Engineer: The target is an HTH merR-type domain-containing protein from Corynebacterium.

Target sequence: MKISEVAAAAGCSVRSVRHLHESGAVAEPARTSGNYREYSINDLAAVVRARALIDAGVPIADVATEDTAAVVERALAQLDGRIAHLQQQRKRLAMLAANPSGAPEDIRQALRGVFTDPQALQRELDAWDLMALTGVATAATWDQLRANLNDPECITAARAAGQLWEDLGEMRPRNCQVAETASRFRELLPHGLLRGVLSTLQAGDVPLSVHDVPTRGAQRVVLQALAEGFDG

Starting binder sequence: MKKKEKAKKILDEFEKSMKKALKKAKKKGDKELAFEIFMLFIYALLQVARENGMELSEVIKYFRRYLSVFKSVMS

Co-folded model of the target and the binder:
């Protein structure tokens, strides 16, 4: 076979085949007595294999240096990494469609109705905005919070727990009332805003990159929530 | 004295305390208590971060550390 026939059979350009030879990824066949290079079926198979590895993201320098099993294993691992990255991007887009500015506005408004203490309210808003930004909160999470925020028992328990938490914050650690206050607080927790929330959270690893939070949409809400921390 | 260095030291101590409390909740088989403990430490993280003007990137870093501890204990 001539180089043009090999390129056509491998689904690439003649320049691509020459590049494989120039890089050392594929051995160049010997010249014939007619002073042209003749490719065997084995030479074609080497070109096809090299192109498949390079198209899968294997560095050209690695194609010639190791046995096929080791190169294929590394190529599969690189593909798995690319798939995970694309899945992460897809999850971020789904989050933006569901939570364009952090926690849903109806949830934020309902929380303002429950918590009158400004510090307690801000803690709740910040926590749920962070849960939204990181993708830990799902659509089911927001549905469960809506159910809890419409349940007078949950609201009563959430307010009582919030007050006991503030009381603990004013106590010295060795205060004799700490144990009783903590016991009351613990008794209220299952009945508050977190009721049924655990099972709604995103399973597995959270896809959010630490490499910069974007300065659009969700960043505006998070920056607004954190702006008061910058004032000291 | 650097506020942000003091805040990071506090958050490192919180992480250790949270891990101990989560392990106790796991021994009791009380997954809801473990989640509630996690959320309490997230509230504490956010309060410290706000009071000390921590950058958002540092807040997310600590949130991921606390989340990793929680998921490890719950596995």
């Amino acid at each position: 076979m001539k180089i043009s026939e090999v390129a056509a059979a491998a689904g690439c350009s003649v320049r691509s085949v020459r590049h494989l030879h120039e890089s050392g990824a594929v051995a160049e066949p010997a010249r014939t007595s007619g002073n042209y290079r003749e490719y065997s079926i084995n030479d074609l198979a080497a070109v096809v294999r090299a192109r498949a590895l390079i198209d899968a993201g294997v560095p050209i320098a690695d194609v010639a240096t190791e046995d096929t099993a080791a190169v294929v294993e590394r190529a599969l691992a690189q593909l798995d990494g690319r798939i995970a990255h694309l899945q992460q991007q897809r999850k971020r887009l789904a989050m933006l469609a569901a939570n364009p500015s952090g926690a849903p506005e109806d949830i934020r408004q309902a929380l303002r109705g429950v918590f009158t203490d400004p510090q307690a309210l801000q803690r709740e808003l910040d926590a749920w905005d962070l849960m939204a930004l990181t993708g830990v909160a799902t659509a089911a999470t927001w549905d469960q919070l809506r159910a809890n925020l419409n349940d007078p028992e949950c609201i009563t328990a959430a307010r009582a727990a919030g007050q006991l938490w503030e009381d603990l914050g004013e106590m010295r650690p060795r205060n004799c009332q700490v144990a009783e206050t903590a016991s009351r607080f613990r008794e209220l927790l299952p009945h508050g805003l977190l009721r049924g929330v655990l099972s709604t959270l995103q399973a597995g690893d959270v896809p959010l990159s630490v490499h910069d939070v974007p300065t659009r949409g969700a960043q505006r809400v998070v920056l607004q929530a954190l702006a008061e921390g910058f004032d000291g | 004295m650097k506020k942000k260095e003091k805040a990071k030291k506090i958050l490192d101590e919180f992480e250790k305390s949270m891990k101990k409390a989560l392990k106790k909740a796991k021994k009791k088989g009380d997954k809801e208590l473990a989640f509630e403990i996690f959320m309490l430490f997230i509230y504490a993280l956010l309060q410290v971060a706000r009071e000390n003007g921590m950058e958002l990137s540092e807040v997310i870093k600590y949130f991921r550390r606390y989340l990793s501890v929680f998921k490890s204990v719950m596995s």

Analyst: All structures and binding effects here are computed estimates, with no experimental test behind them.

Engineer: How does the first trial, K61Y in the binder's third helix, turn out?

Analyst: It is computed to be neutral. Neither lysine nor tyrosine keeps a steady hold on the target here. The starting design remains the template, the best so far, on which the next substitution is made.

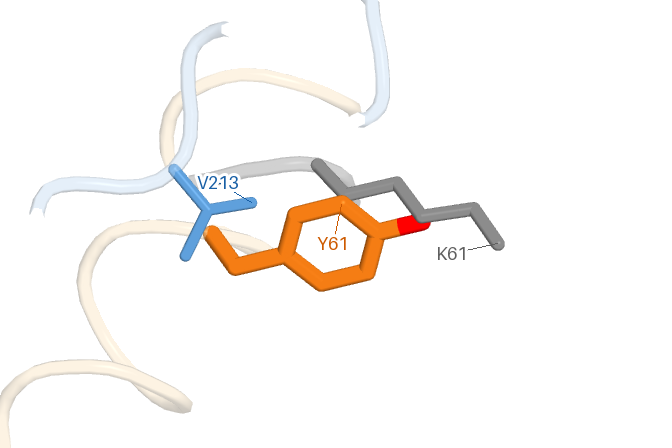
K61Y near target Val213, with the old side chain gray, the new one orange and target residues blue. Only one of the repeated predictions is pictured each time, with dashes for its possible hydrogen bonds; some don't hold up in repeat predictions, and the text doesn't count them.

Engineer: What about Y43K, in the second helix?

Analyst: That substitution is computed to be favorable and enters the template. Tyr43 rests against target Arg123, Glu124 and Ala127, hydrogen bonding to Glu124. Lys43 instead forms a salt bridge with Glu124, and the binder shifts. Pairing opposite charges probably outweighs losing the ring.

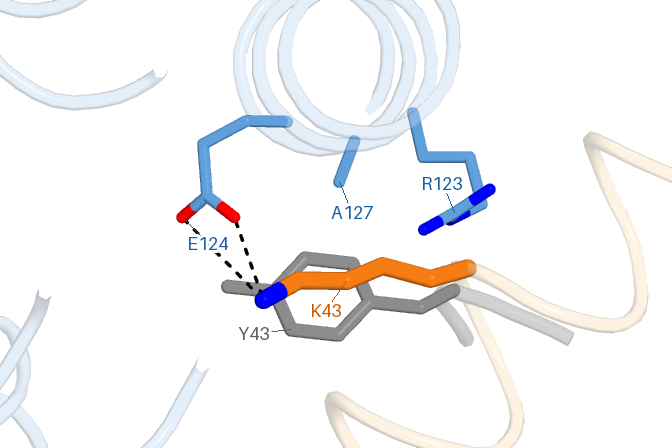
Y43K with target Arg123, Glu124 and Ala127.

Engineer: And M39F, one helical turn earlier?

Analyst: The computed effect is neutral, so Met39 stays. Both side chains touch target Trp128 and Leu194, but phenylalanine exchanges target Met131 for Ala127. The binder moves, and its Phe35 picks up Met131, suggesting an even trade of nonpolar contacts.

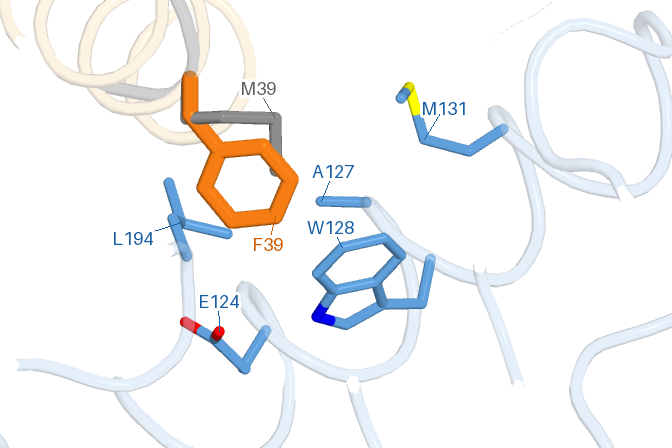
M39F with target Ala127, Trp128, Met131 and Leu194, the old binder overlaid on the new pose.

Engineer: What does L56Y do in the third helix?

Analyst: It too is computed to be neutral, and is dropped. Leu56 only grazes target Leu133, whereas tyrosine reaches target Val213 and Leu223. Binder Ile60 loses target Val210, which may offset the gain.

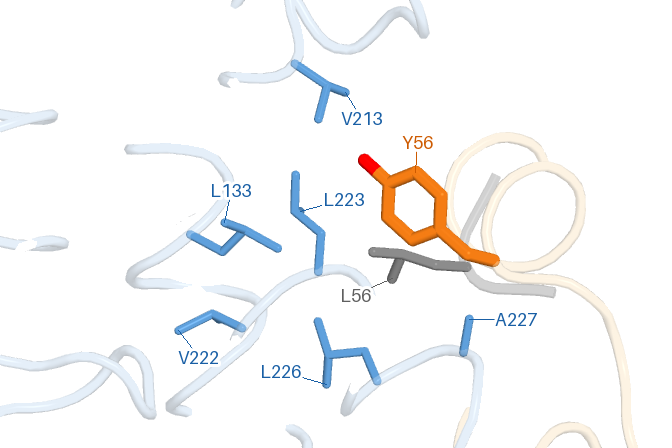
L56Y with target Leu133, Val213 and Leu223.

Engineer: How about K71R, near the end of that helix?

Analyst: Arginine is computed to be favorable and is kept. Lys71 hydrogen bonds to the target backbone at Gly204, while Arg71 does so at Gln202. The charge is unchanged, so arginine's longer reach and branched hydrogen-bond donors may suit this loop better.

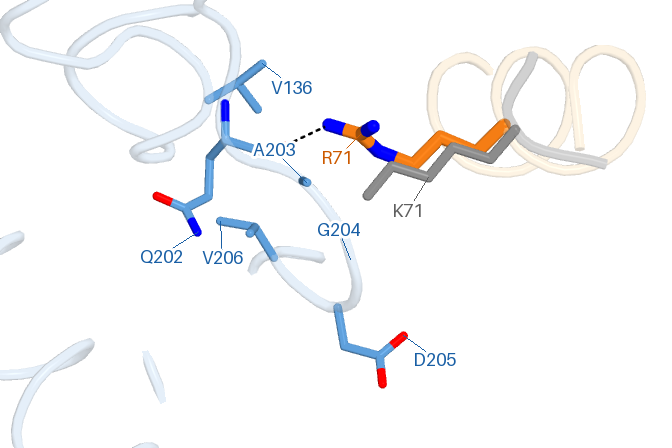
K71R beside target Gln202, Ala203 and Gly204.

Engineer: What happens with F63T, midway along the third helix?

Analyst: This trial is computed to be unfavorable, and the template keeps Phe63. Its ring lies against target Leu130, Met131, Thr134 and Val136, of which threonine retains only Leu130. A small polar side chain seems unable to cover this mostly nonpolar patch.

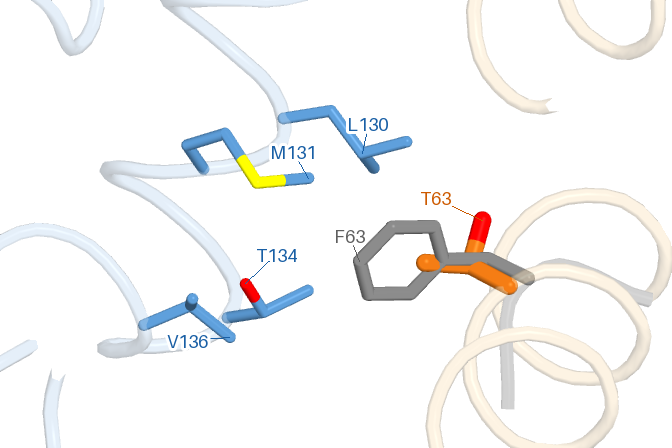
F63T with target Leu130, Met131, Thr134 and Val136.

Engineer: And F63I at the same position?

Analyst: It is computed to be strongly unfavorable and is discarded. Isoleucine also retains only target Leu130. The binder shifts, its Met39 losing target Trp128 and its Leu46 losing target Ala127. Hydrophobicity alone apparently cannot replace the broad ring.

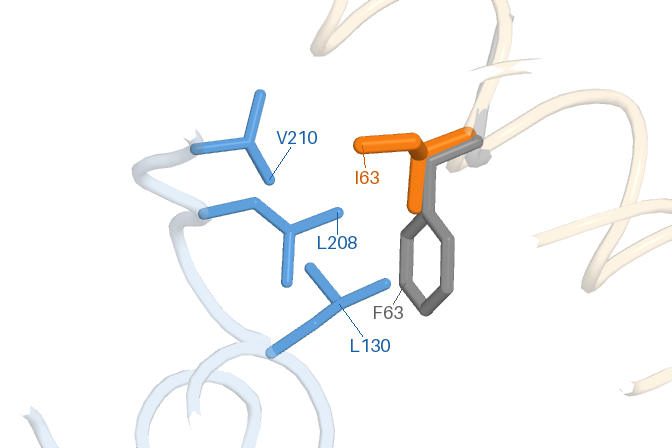
F63I with target Leu130, Leu208 and Val210, the old binder overlaid on the new pose.

Engineer: Back in the second helix, how does E36A fare?

Analyst: Computed to be favorable, it joins the template. Glu36 lies against target Leu189 and Leu194, while Ala36 meets Leu189 and Pro190. Binder Leu56 also gains target Leu133. The likely benefit is removing a charged group from nonpolar surroundings, where shedding water is costly.

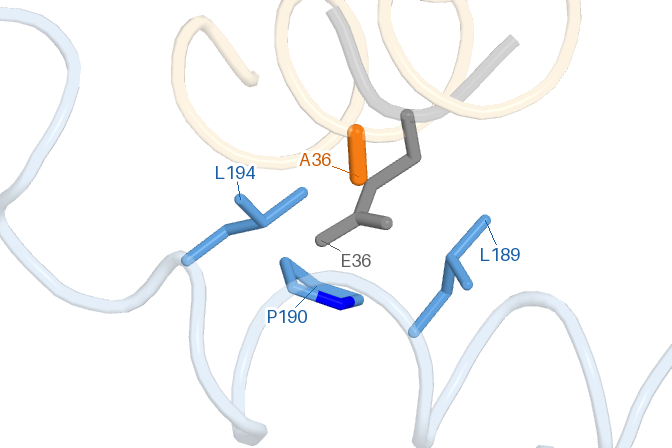
E36A with target Leu189, Pro190 and Leu194.

Engineer: What comes of R65L, in the third helix?

Analyst: The result is computed to be neutral, so Arg65 remains. Neither residue engages the target consistently. Binder Ala49 and Val59 gain contact with target Phe230, without an overall benefit.

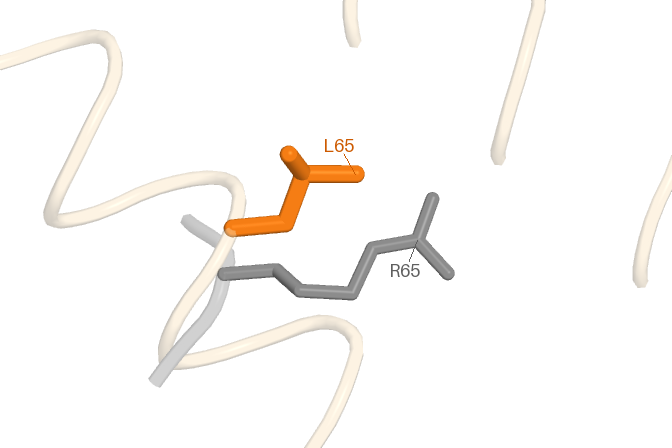
R65L, with no target residue near enough to draw.

Engineer: And I42V, in the second helix?

Analyst: Again the computed outcome is neutral, leaving the template as it is. Both side chains merely brush target Leu130, so removing a methyl group probably costs little.

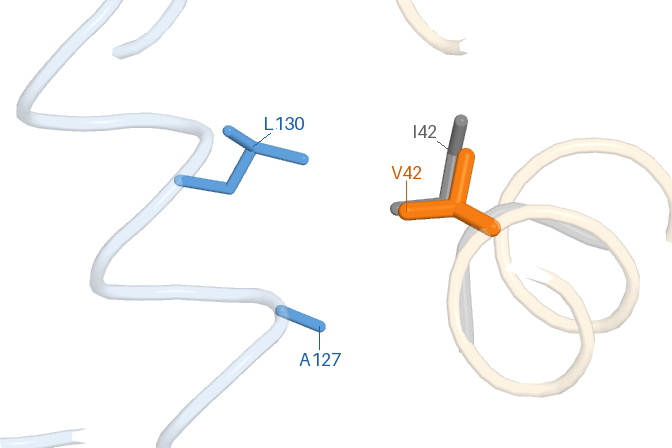
I42V with target Ala127 and Leu130.

Engineer: What does F63I do now that the template carries Ala36?

Analyst: Here too it is computed to be strongly unfavorable, and Phe63 stays. Isoleucine keeps no steady contact with the patch the ring covers. The binder moves, its Leu46 losing target Ala127 and Leu130, and its Arg50 losing target Gln122. The ring may therefore help seat the neighboring helix as well.

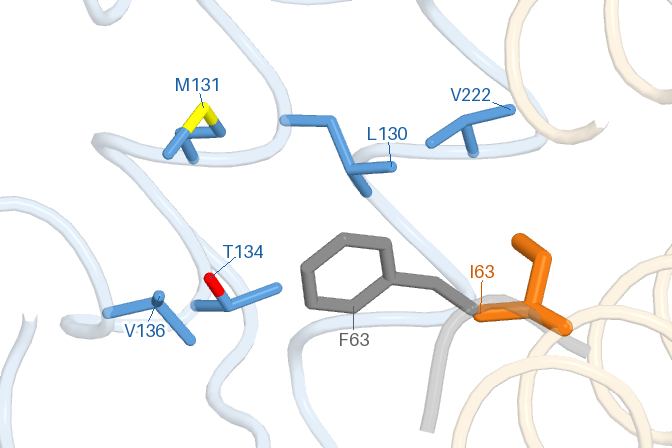
F63I with target Leu130, Met131, Thr134 and Val136.

Engineer: How about E32V, early in the second helix?

Analyst: Valine is computed to be unfavorable and is not kept. Glu32 lightly touches target Pro190 and the stretch from Leu194 to Leu198. Val32 settles against Pro190, but the binder shifts, its Ala36 losing that proline and its Leu56 losing target Leu133. Those losses may outweigh the closer local contact.

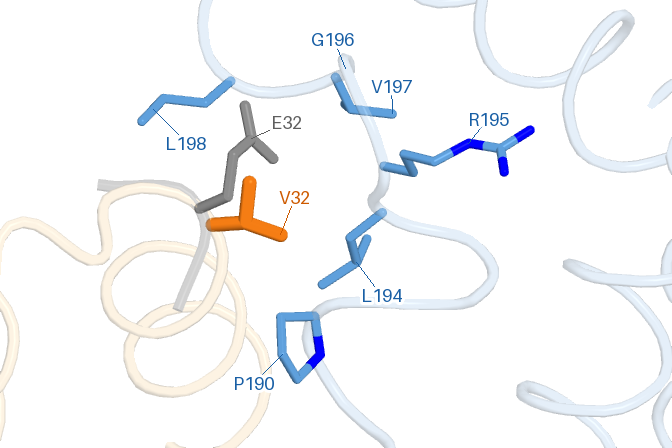
E32V with target Pro190, Leu194, Arg195 and Leu198.

Engineer: What is the effect of K43E?

Analyst: The charge reversal is computed to be unfavorable, so Lys43 stays. Lysine touches target Arg123 and bridges to Glu124, whereas glutamate puts a negative charge beside Glu124. Repulsion replacing attraction is the likely cause.

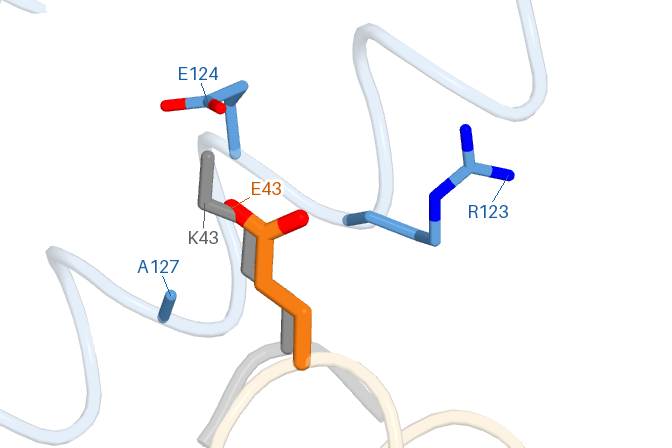
K43E with target Arg123, Glu124 and Ala127.

Engineer: And M39F+L46A, both in the second helix?

Analyst: Together they are computed to be favorable, and both enter the template. Phe39 again trades target Met131 for Ala127 while keeping Trp128 and Leu194. Leu46 touches target Asp126, Ala127 and Leu130, but Ala46 retains only Asp126. Binder Phe35, Ile42 and Ala49 gain target Met131, Ala127 and Phe230, respectively.

The smaller residue may let the helix settle around the larger one. However, M39F alone is neutral on an earlier template and L46A has no separate trial, so neither can take the credit.

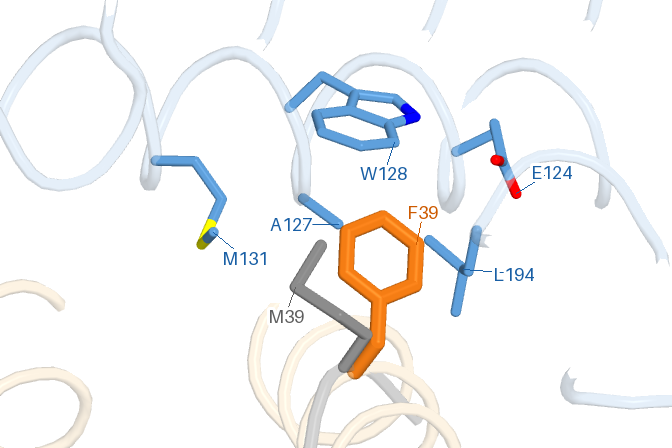
M39F from the paired substitution, with target Ala127, Trp128, Met131 and Leu194.

Engineer: How does R64N turn out in the third helix?

Analyst: It is computed to be neutral, and Arg64 is retained. Arginine skims target Ser209, while asparagine leans on target Pro207. Neither contact appears to offer an advantage over the other.

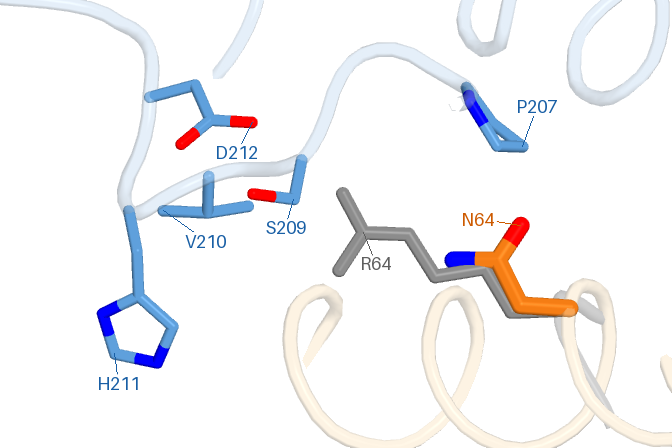
R64N with target Pro207, Ser209 and Val210.

Engineer: What about A36V, in the second helix?

Analyst: This substitution is computed to be unfavorable, so Ala36 stays. Valine keeps target Leu189 but exchanges Pro190 for Leu194. The binder shifts, and its Met54 loses a backbone hydrogen bond with target Phe230. Since alanine beats both glutamate and valine, small size seems to matter here.

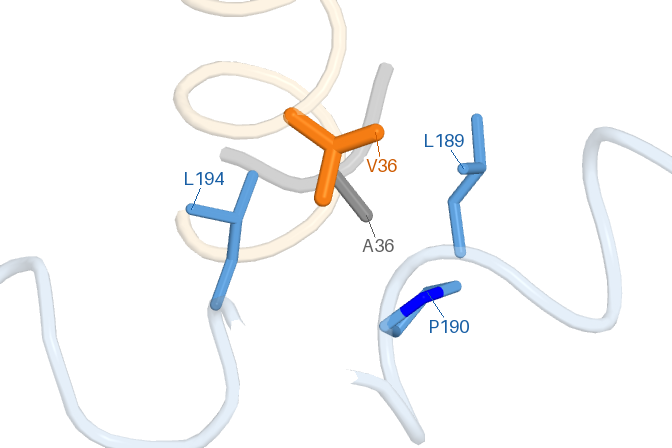
A36V with target Leu189, Pro190 and Leu194.

Engineer: And K43P, in the same helix?

Analyst: Proline is computed to be unfavorable and is set aside. It touches target Arg123 and Ala127 but forfeits the salt bridge to Glu124. The binder moves, and its Gln47, Ala49 and Arg50 lose target Arg123, Phe230 and Gln122, respectively. Proline may also distort the helix, since it cannot donate a backbone hydrogen bond.

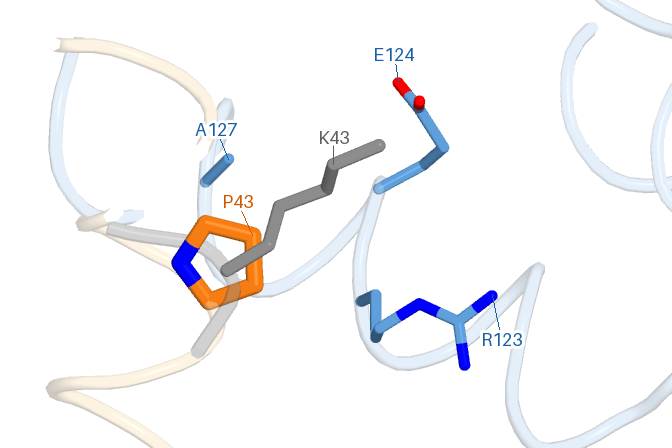
K43P with target Arg123, Glu124 and Ala127.

Engineer: Which design is best overall?

Analyst: The template carrying E36A+M39F+Y43K+L46A+K71R. It is computed to be far more favorable than the starting design, and its interface is predicted with confidence.

Final binder sequence: MKKKEKAKKILDEFEKSMKKALKKAKKKGDKELAFAIFFLFIKALAQVARENGMELSEVIKYFRRYLSVFRSVMS

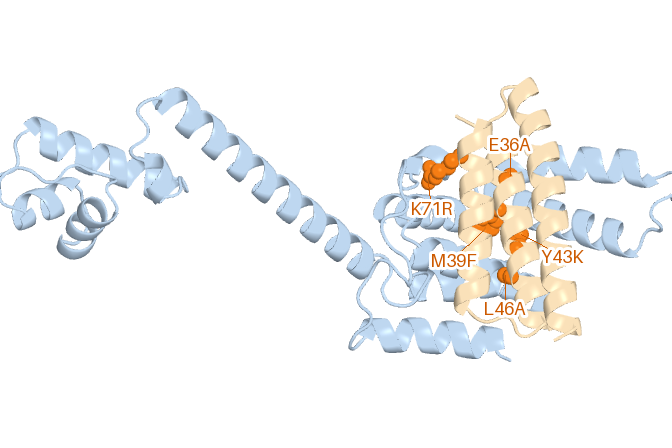
The final complex, with the target pale blue, the binder pale orange and the substituted side chains as orange spheres.

Engineer: What does this target want from a binder?

Analyst: The predictions favor a largely nonpolar face across the binder's second and third helices. The best-supported anchor is aromatic Phe63, against target Leu130, Met131, Thr134 and Val136. Binder Phe35, Leu40, Leu56, Val59, Ile60 and Phe70 extend that face, though their individual contributions are unresolved. Small Ala36 is favored beside target Leu189 and Pro190, and bulky Phe39 is favored when paired with small Ala46.

Among polar contacts, the predictions favor positive Lys43 opposite target Glu124, and Arg71 donating a hydrogen bond to the target backbone at Gln202. Binder Arg50 also bridges to target Asp126, though no trial tests it.

On the binder, they disfavor threonine or isoleucine at 63, glutamate or proline at 43, glutamate or valine at 36, and valine at 32. The substitutions tried at loosely engaged positions 42, 61, 64 and 65 leave predicted binding about the same.